User: The target is the HicA toxin of a Bacillales toxin-antitoxin system.

Target sequence: MQPRKTREIEASLQRKGFRKSNRDHHYFVLYVDGKKTSVFTKTSHGMKEYDGLLLRNMARQLRLTIEQLYELIDCPLTLEDYIGILRDSGEI

Starting minibinder sequence: EEEEEEYDELMNEGFKLLDEVDELLQEIAKEGNKEEIIKQLDILSDQLFEFINAVDNGEGDPEYLYSKLERLKESLRIIKRIIEEKLQ

Predicted complex (target, then binder):
Amino acid sequence: MQPRKTREIEASLQRKGFRKSNRDHHYFVLYVDGKKTSVFTKTSHGMKEYDGLLLRNMARQLRLTIEQLYELIDCPLTLEDYIGILRDSGEI
Amino acid sequence: EEEEEEYDELMNEGFKLLDEVDELLQEIAKEGNKEEIIKQLDILSDQLFEFINAVDNGEGDPEYLYSKLERLKESLRIIKRIIEEKLQ
């Protein structure tokens, strides 16, 4: 149960192939080879950090374990690693 | 076109509901013995993600999607009512 700052999460998502929506809310959709996937998540306005239950839900949305989510945010899990995980599970 | 405006509205409404669910989850997490409420909020969150994905992909006509959105709003109202009753 280690919180992560919303800005860190958003920055990491964009480094790992997610594009931030131009709409009113902070949602991030994964693009692979220029093609939109069904994998997305969002951050809530006014939340400065994400913890416990919210990170667990985000991991589920991203098709990751909580440990893999921390690796995605903290940078050892690369874009290529993430795409590999999704392809192995058939999610993309 | 006019359908694109309706899909934009549906997307915005769906994300507003998700923001409310996240806020409730964050508040409930600070209190003990709320496992059933957390479970219901998680289910609603998953349903909202499925709804948003369908809207974003244009799956279903707007009238059907508005009907589904209304059911999701009602689910949230029920959960809020349960939370209010337990806090009284």

Reply: All the structures and outcomes here are model-based predictions, untested by experiment.

User: The first step is Q26R, in the binder's first helix. What does it do?

Reply: Predicted binding is unchanged. Q26 rests against target M47, and arginine does the same, finding no salt bridge for its added charge. Binder D56 gains one with target R23, to no evident benefit. The starting design remains the parent, the best design so far and the basis of the next step.

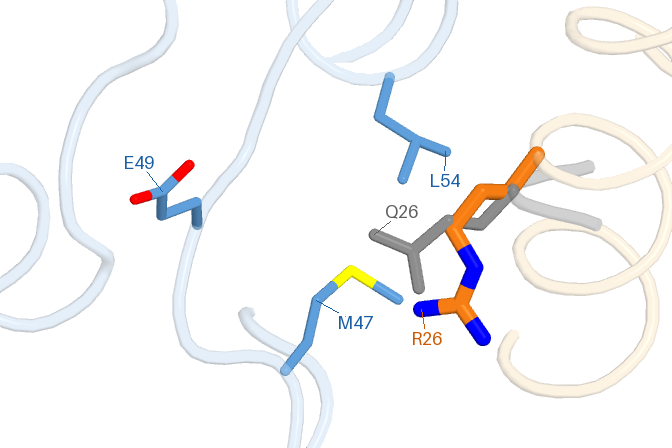
Q26R beside target M47, E49 and L54, with the old side chain in gray, the new one in orange and target residues in blue. The close-ups each come from a single predicted structure, whose polar contacts are dashed; the description keeps to bonds found in a majority of the models.

User: What about I38L, in the second helix?

Reply: It ranks about level with the parent and is not kept. Both isoleucine and leucine lie against target L53, which suggests that this hydrophobic contact accepts either branching pattern.

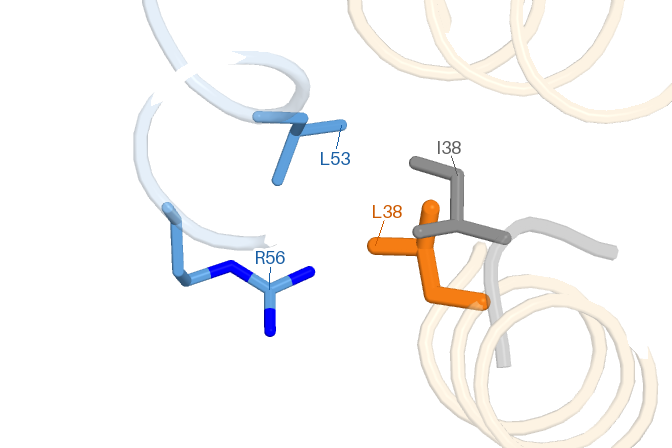
I38L with target L53 and R56.

User: And Q26M, back in the first helix?

Reply: This leaves predicted binding essentially where it was. Methionine keeps the contact with target M47 and also reaches L54. A nonpolar side chain is a reasonable match for those neighbors, but the extra contact brings no clear advantage, so Q26 stays.

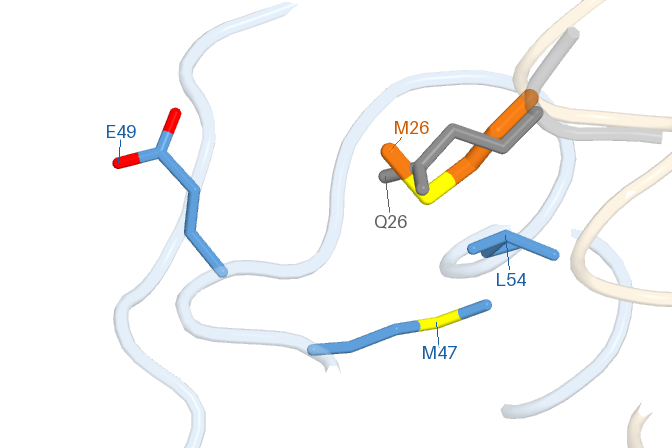
Q26M near target M47, E49 and L54.

User: How do D19H, L25N and D46Y fare together?

Reply: The variant underperforms in silico and is dropped. In the parent's first helix, D19 forms a salt bridge with target K42 and hydrogen bonds with target H25 and S44, while L25 leans on target L54. In the second helix, D46 pairs with target R60. The variant cannot be placed reliably, so its contacts are unknown. Losing acidic groups and a hydrophobic contact could each matter, but the effects cannot be separated.

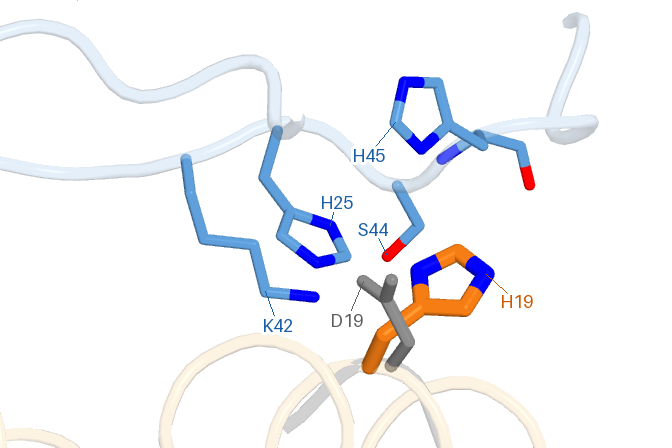
D19H with target H25, K42, S44 and H45, the variant overlaid on the parent's pose.

User: What happens with E23D?

Reply: It performs like the parent in silico and is not adopted. This first-helix position only grazes target M47 with either residue, so shortening the side chain while keeping its charge probably disturbs little.

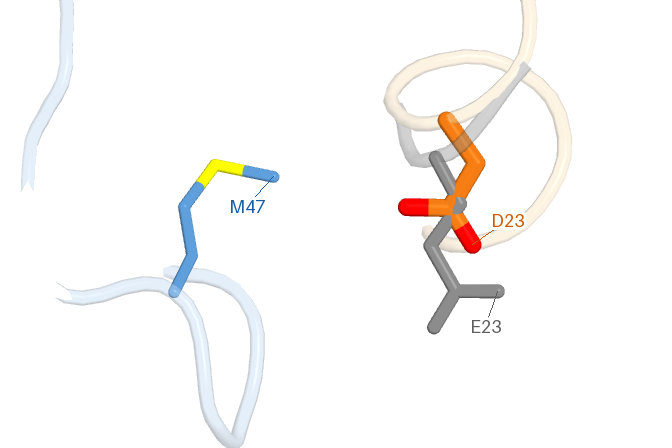
E23D next to target M47.

User: What does D8N do, earlier in that helix?

Reply: It is predicted to neither strengthen nor weaken binding. The salt bridge from D8 to target R23 becomes a hydrogen bond, and binder F15 picks up a contact with target F40. The negative charge at position 8 therefore looks dispensable. The parent stays as it is.

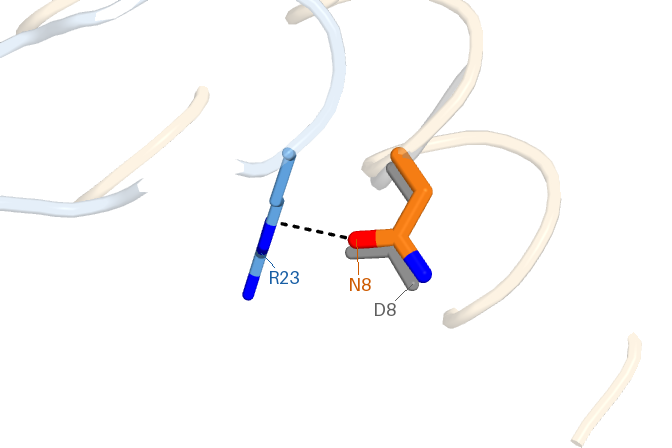
D8N alongside target R23.

User: The next step is F15M. How does it compare?

Reply: It ranks higher and becomes the new parent. F15, in the first helix, sits against target H25, Y27 and K42. Methionine keeps Y27 and K42 and trades H25 for target D24 and H26. Nearby, binder E4 gains a salt bridge with target R23, binder Y7 meets that same arginine, and binder M11 reaches target D24, although binder I52 loses target F40. A flexible side chain may fit this surface more easily than a rigid ring does.

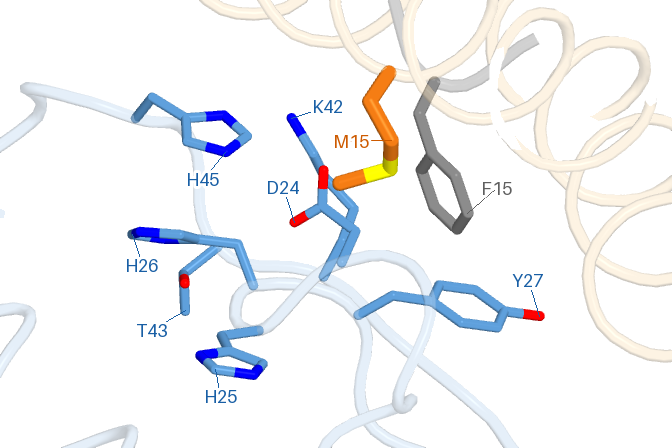
F15M among target D24, H25, H26, Y27 and K42.

User: On that parent, what comes of D19N, S45L and D56V?

Reply: Predicted binding is greatly reduced, and none is kept. In the parent, D19 pairs with target K42, touches S44 and hydrogen-bonds to H45. On the binder's second helix, S45 only brushes target Q61, but D56 is well connected: it forms a salt bridge with target K36, a hydrogen bond with S21 and a backbone hydrogen bond with R23, and lies against Y27. No dependable pose emerges for the variant. The loss of both aspartates is a plausible cause, though no substitution is isolated.

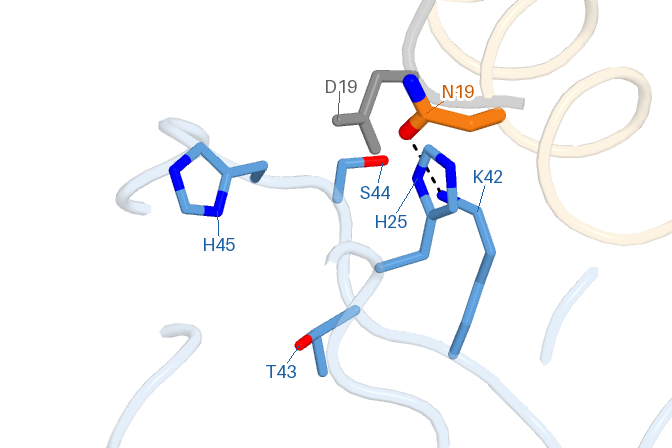
D19N with target H25, K42, S44 and H45.

User: What about D8H, L25R and A29S, all in the first helix?

Reply: This variant is expected to be a much weaker binder, so the parent stands. H8 touches target R23 without the former salt bridge. Binder L25 and A29 sit against target L54 and L53 respectively, whereas R25 and S29 only skim that area. Binder D22 also loses target S44 and L54, and binder I38 loses L53, despite some new contacts elsewhere. Since removing the charge at position 8 is tolerated in D8N, polar groups facing the target's leucines are the likelier problem, though that is an inference.

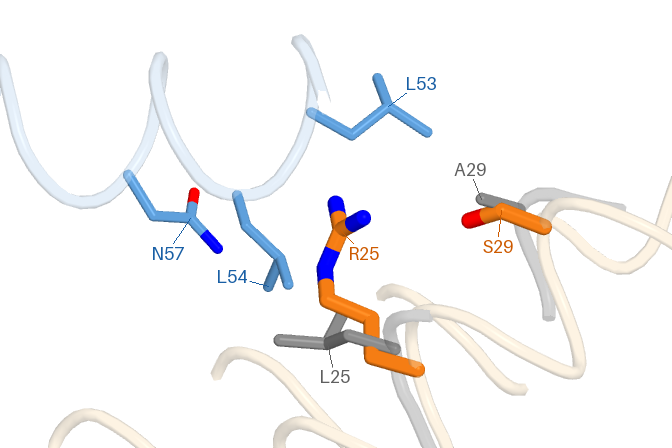
L25R and A29S facing target L53, L54 and N57.

User: And D42T, in the second helix?

Reply: The ranking hardly moves, and D42 stays. Its hydrogen bond to target N57 gives way to glancing contact with N57 and R60, while binder L25 gains target L53. Either that bond contributes little or the new contact offsets its loss.

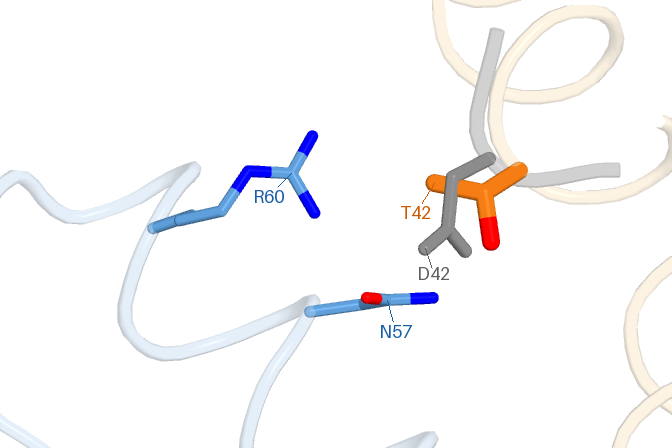
D42T near target N57 and R60.

User: What is the result of combining D8L, I38L and F49M?

Reply: The combination outperforms the parent in silico, and all three are carried forward. L8 gives up the salt bridge to target R23 and has no stable partner here, while L38 keeps target L53. In the second helix, F49 touches target F40, T41, K42 and Q61; methionine retains F40 and Q61. Meanwhile binder D22 gains a hydrogen bond to target N57, and binder L25 adds target L53 and N57. The helices may settle better around that patch. I38L alone is neutral on the starting design, but no single substitution can be credited here.

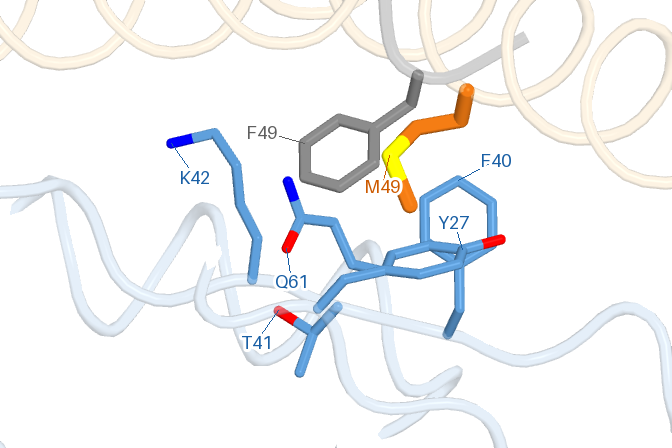
F49M with target F40, T41, K42 and Q61.

User: How does D22N do from there?

Reply: It is predicted to weaken binding and is discarded. From the first helix, D22 makes a salt bridge with target K42, hydrogen-bonds to S44 and N57, and touches L54. Asparagine keeps only L54. The binder shifts, its D19 loses the hydrogen bond to target S44, and its Y7 and M11 meet target R23. Because asparagine is nearly the same size as aspartate, the carboxylate itself seems important.

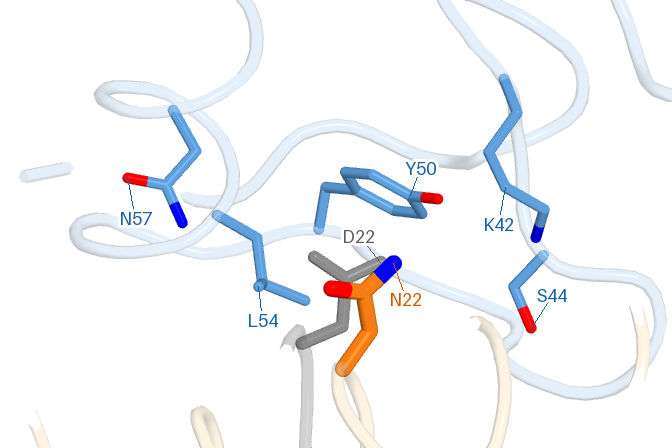
D22N among target K42, S44, L54 and N57.

User: What about L25F, a turn further along?

Reply: Predicted binding holds steady, and the parent keeps L25. Leucine contacts target L53, L54 and N57; phenylalanine misses L54, while binder A29 gains L53. The position appears to accept a larger hydrophobic group. Binder D22 also loses its bonds to target K42 and N57 at no net cost, so those bonds alone may not explain the D22N result.

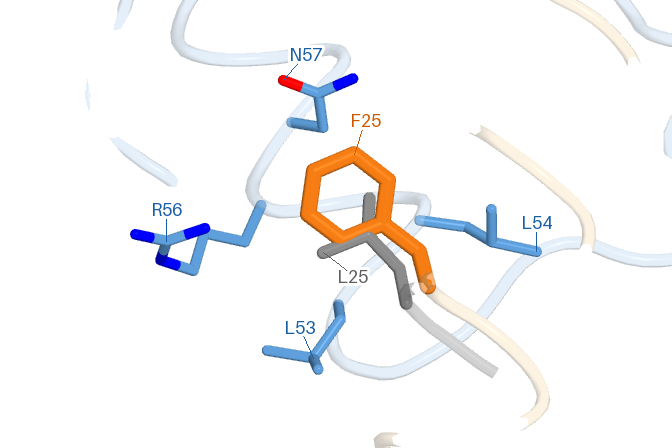
L25F beside target L53, L54, R56 and N57.

User: What follows from D19N, V21F and L38F?

Reply: The variant ranks far lower and is set aside. D19's salt bridge to target K42 and hydrogen bond to S44 are replaced by just a hydrogen bond to K42. The rings find no new partners: F21 brushes target N57 as valine does, and F38 stays on target L53. Binder D22 loses target N57, and binder K34 loses target L53. The lost charge, the added bulk or both could be responsible.

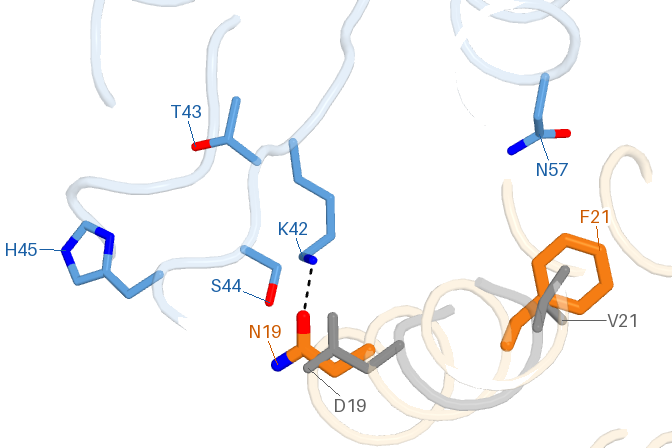
D19N and V21F with target K42, S44, H45 and N57.

User: And M11T, D19L and D22F, along the first helix?

Reply: Together they are predicted to weaken binding sharply, so the parent is retained. M11 has no persistent target contact in this parent, but D19 and D22 both engage target K42 and S44. Leucine and phenylalanine side chains can form neither salt bridges nor those hydrogen bonds, which may explain the drop. The variant's placement is too uncertain to describe new contacts.

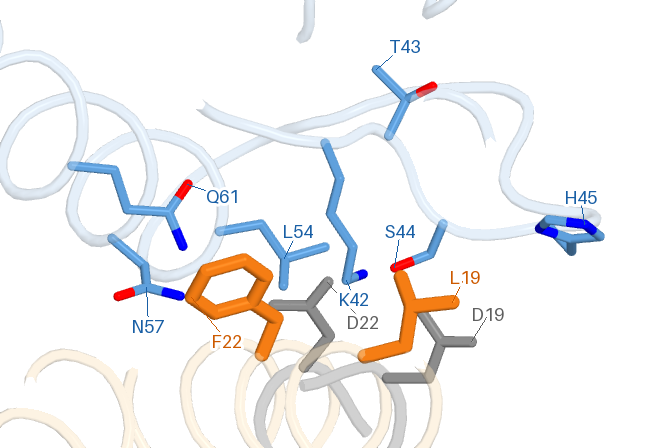
D22F and D19L near target K42, S44, L54 and N57, the variant superimposed on the parent's pose.

User: What does D46W do by itself?

Reply: It underperforms by a wide margin in silico and is not kept. The salt bridge from D46 to target R60 disappears, and tryptophan lies against target Q61 instead. Binder D19 and D22 lose hydrogen bonds to target S44 and N57 respectively, and new contacts around target R23 do not compensate. A small acidic residue seems to suit this site, although the cost of lost charge cannot be separated from that of added bulk.

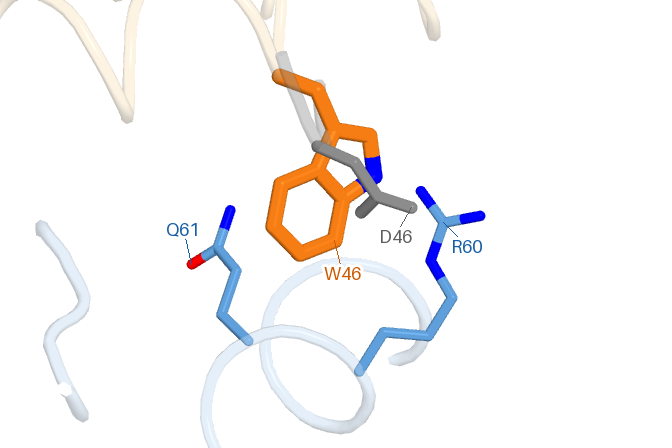
D46W with target R60 and Q61.

User: How about M15V, D42Q and D56F?

Reply: The result is expected to be a far weaker binder, and the parent stays. M15 touches target H25, Y27 and K42, whereas valine reaches D24 and K42. D42, which in this parent forms salt bridges with target R56 and R60, becomes a glutamine that only grazes L53 and N57. F56 spreads over target S21, Y27, V29 and K36, but lacks aspartate's hydrogen bond to Y27 and salt bridge to K36. The binder also moves. Nonpolar contact may be a poor exchange for those polar bonds, but any of the three substitutions could contribute.

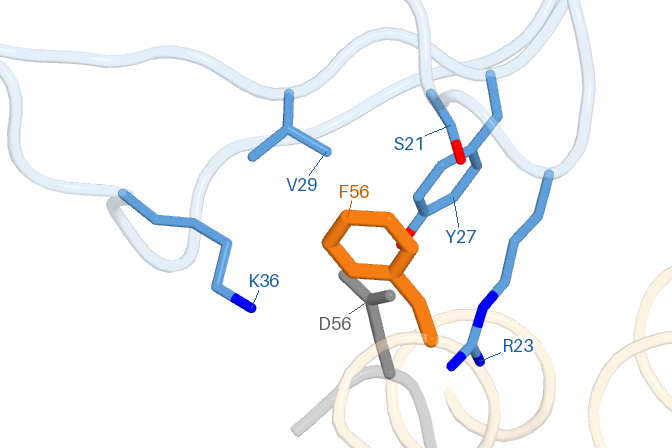
D56F among target S21, R23, Y27, V29 and K36.

User: What happens with E1S, at the binder's N-terminus?

Reply: Predicted binding is improved, making this the new parent. Neither glutamate nor serine at this loop position keeps any lasting contact with the target, so the contacts do not explain the gain.

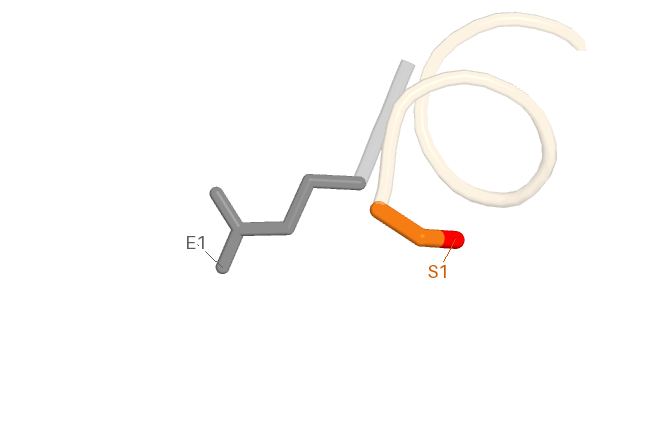
E1S, with no target residue near enough to be drawn.

User: And L18W, in the middle of the first helix?

Reply: It ranks lower, so L18 stays. Leucine rests against target K42, and tryptophan reaches Y27 as well. Binder E4, Y7 and M11 gain contacts with target R23, but binder D22 and L25 lose target N57, and binder I28 loses target L53. The large ring may ease that end of the helix away from the target.

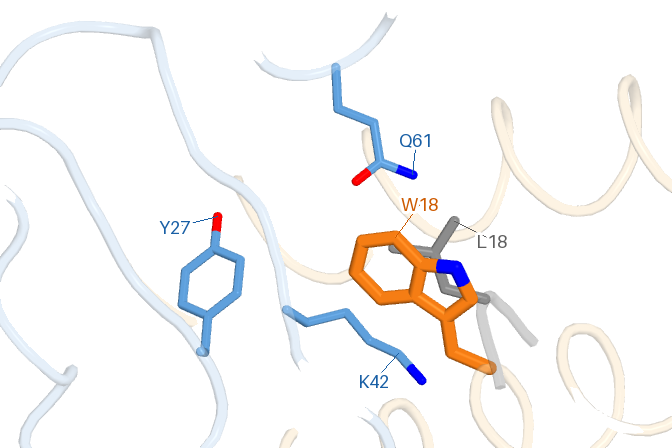
L18W beside target Y27, K42 and Q61.

User: Which design is best overall?

Reply: The one carrying E1S, D8L, F15M, I38L and F49M. It ranks far higher than the starting design, and its interface is predicted with confidence.

Final sequence: SEEEEEYLELMNEGMKLLDEVDELLQEIAKEGNKEEILKQLDILSDQLMEFINAVDNGEGDPEYLYSKLERLKESLRIIKRIIEEKLQ

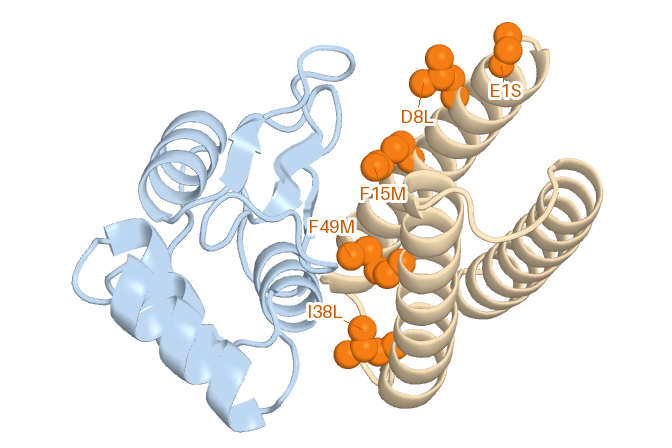
The whole final complex, with the target in pale blue, the binder in pale orange and side chains that differ from the start as orange spheres.

User: What does this target want from a binder?

Reply: The predictions favor acidic side chains facing its basic and polar residues: binder D19 and D22 at target K42, S44 and N57, binder D46 at target R60, and binder D56 at target K36 and Y27. Single substitutions support D22 and D46, while the evidence for D19 and D56 comes only from combinations. Binder D42 pairs with target R56 and R60, though an earlier parent tolerates threonine there.

They also favor medium-sized hydrophobic side chains: methionine at 15 against target Y27 and K42, leucine at 18 against target K42, and leucines at 25 and 38 on the target's L53 and L54 patch, where F25 or I38 does about as well. Methionine at 49 fits against target F40 and Q61, although its own contribution is not isolated. Binder positions 8, 23 and 26 look permissive, and serine is preferred to glutamate at position 1 for no visible reason.

The changes to avoid, according to the predictions, are neutralizing D22, placing tryptophan at 18 or 46, and probably removing the charge at 19 or 56 or presenting polar groups to the target's leucine patch.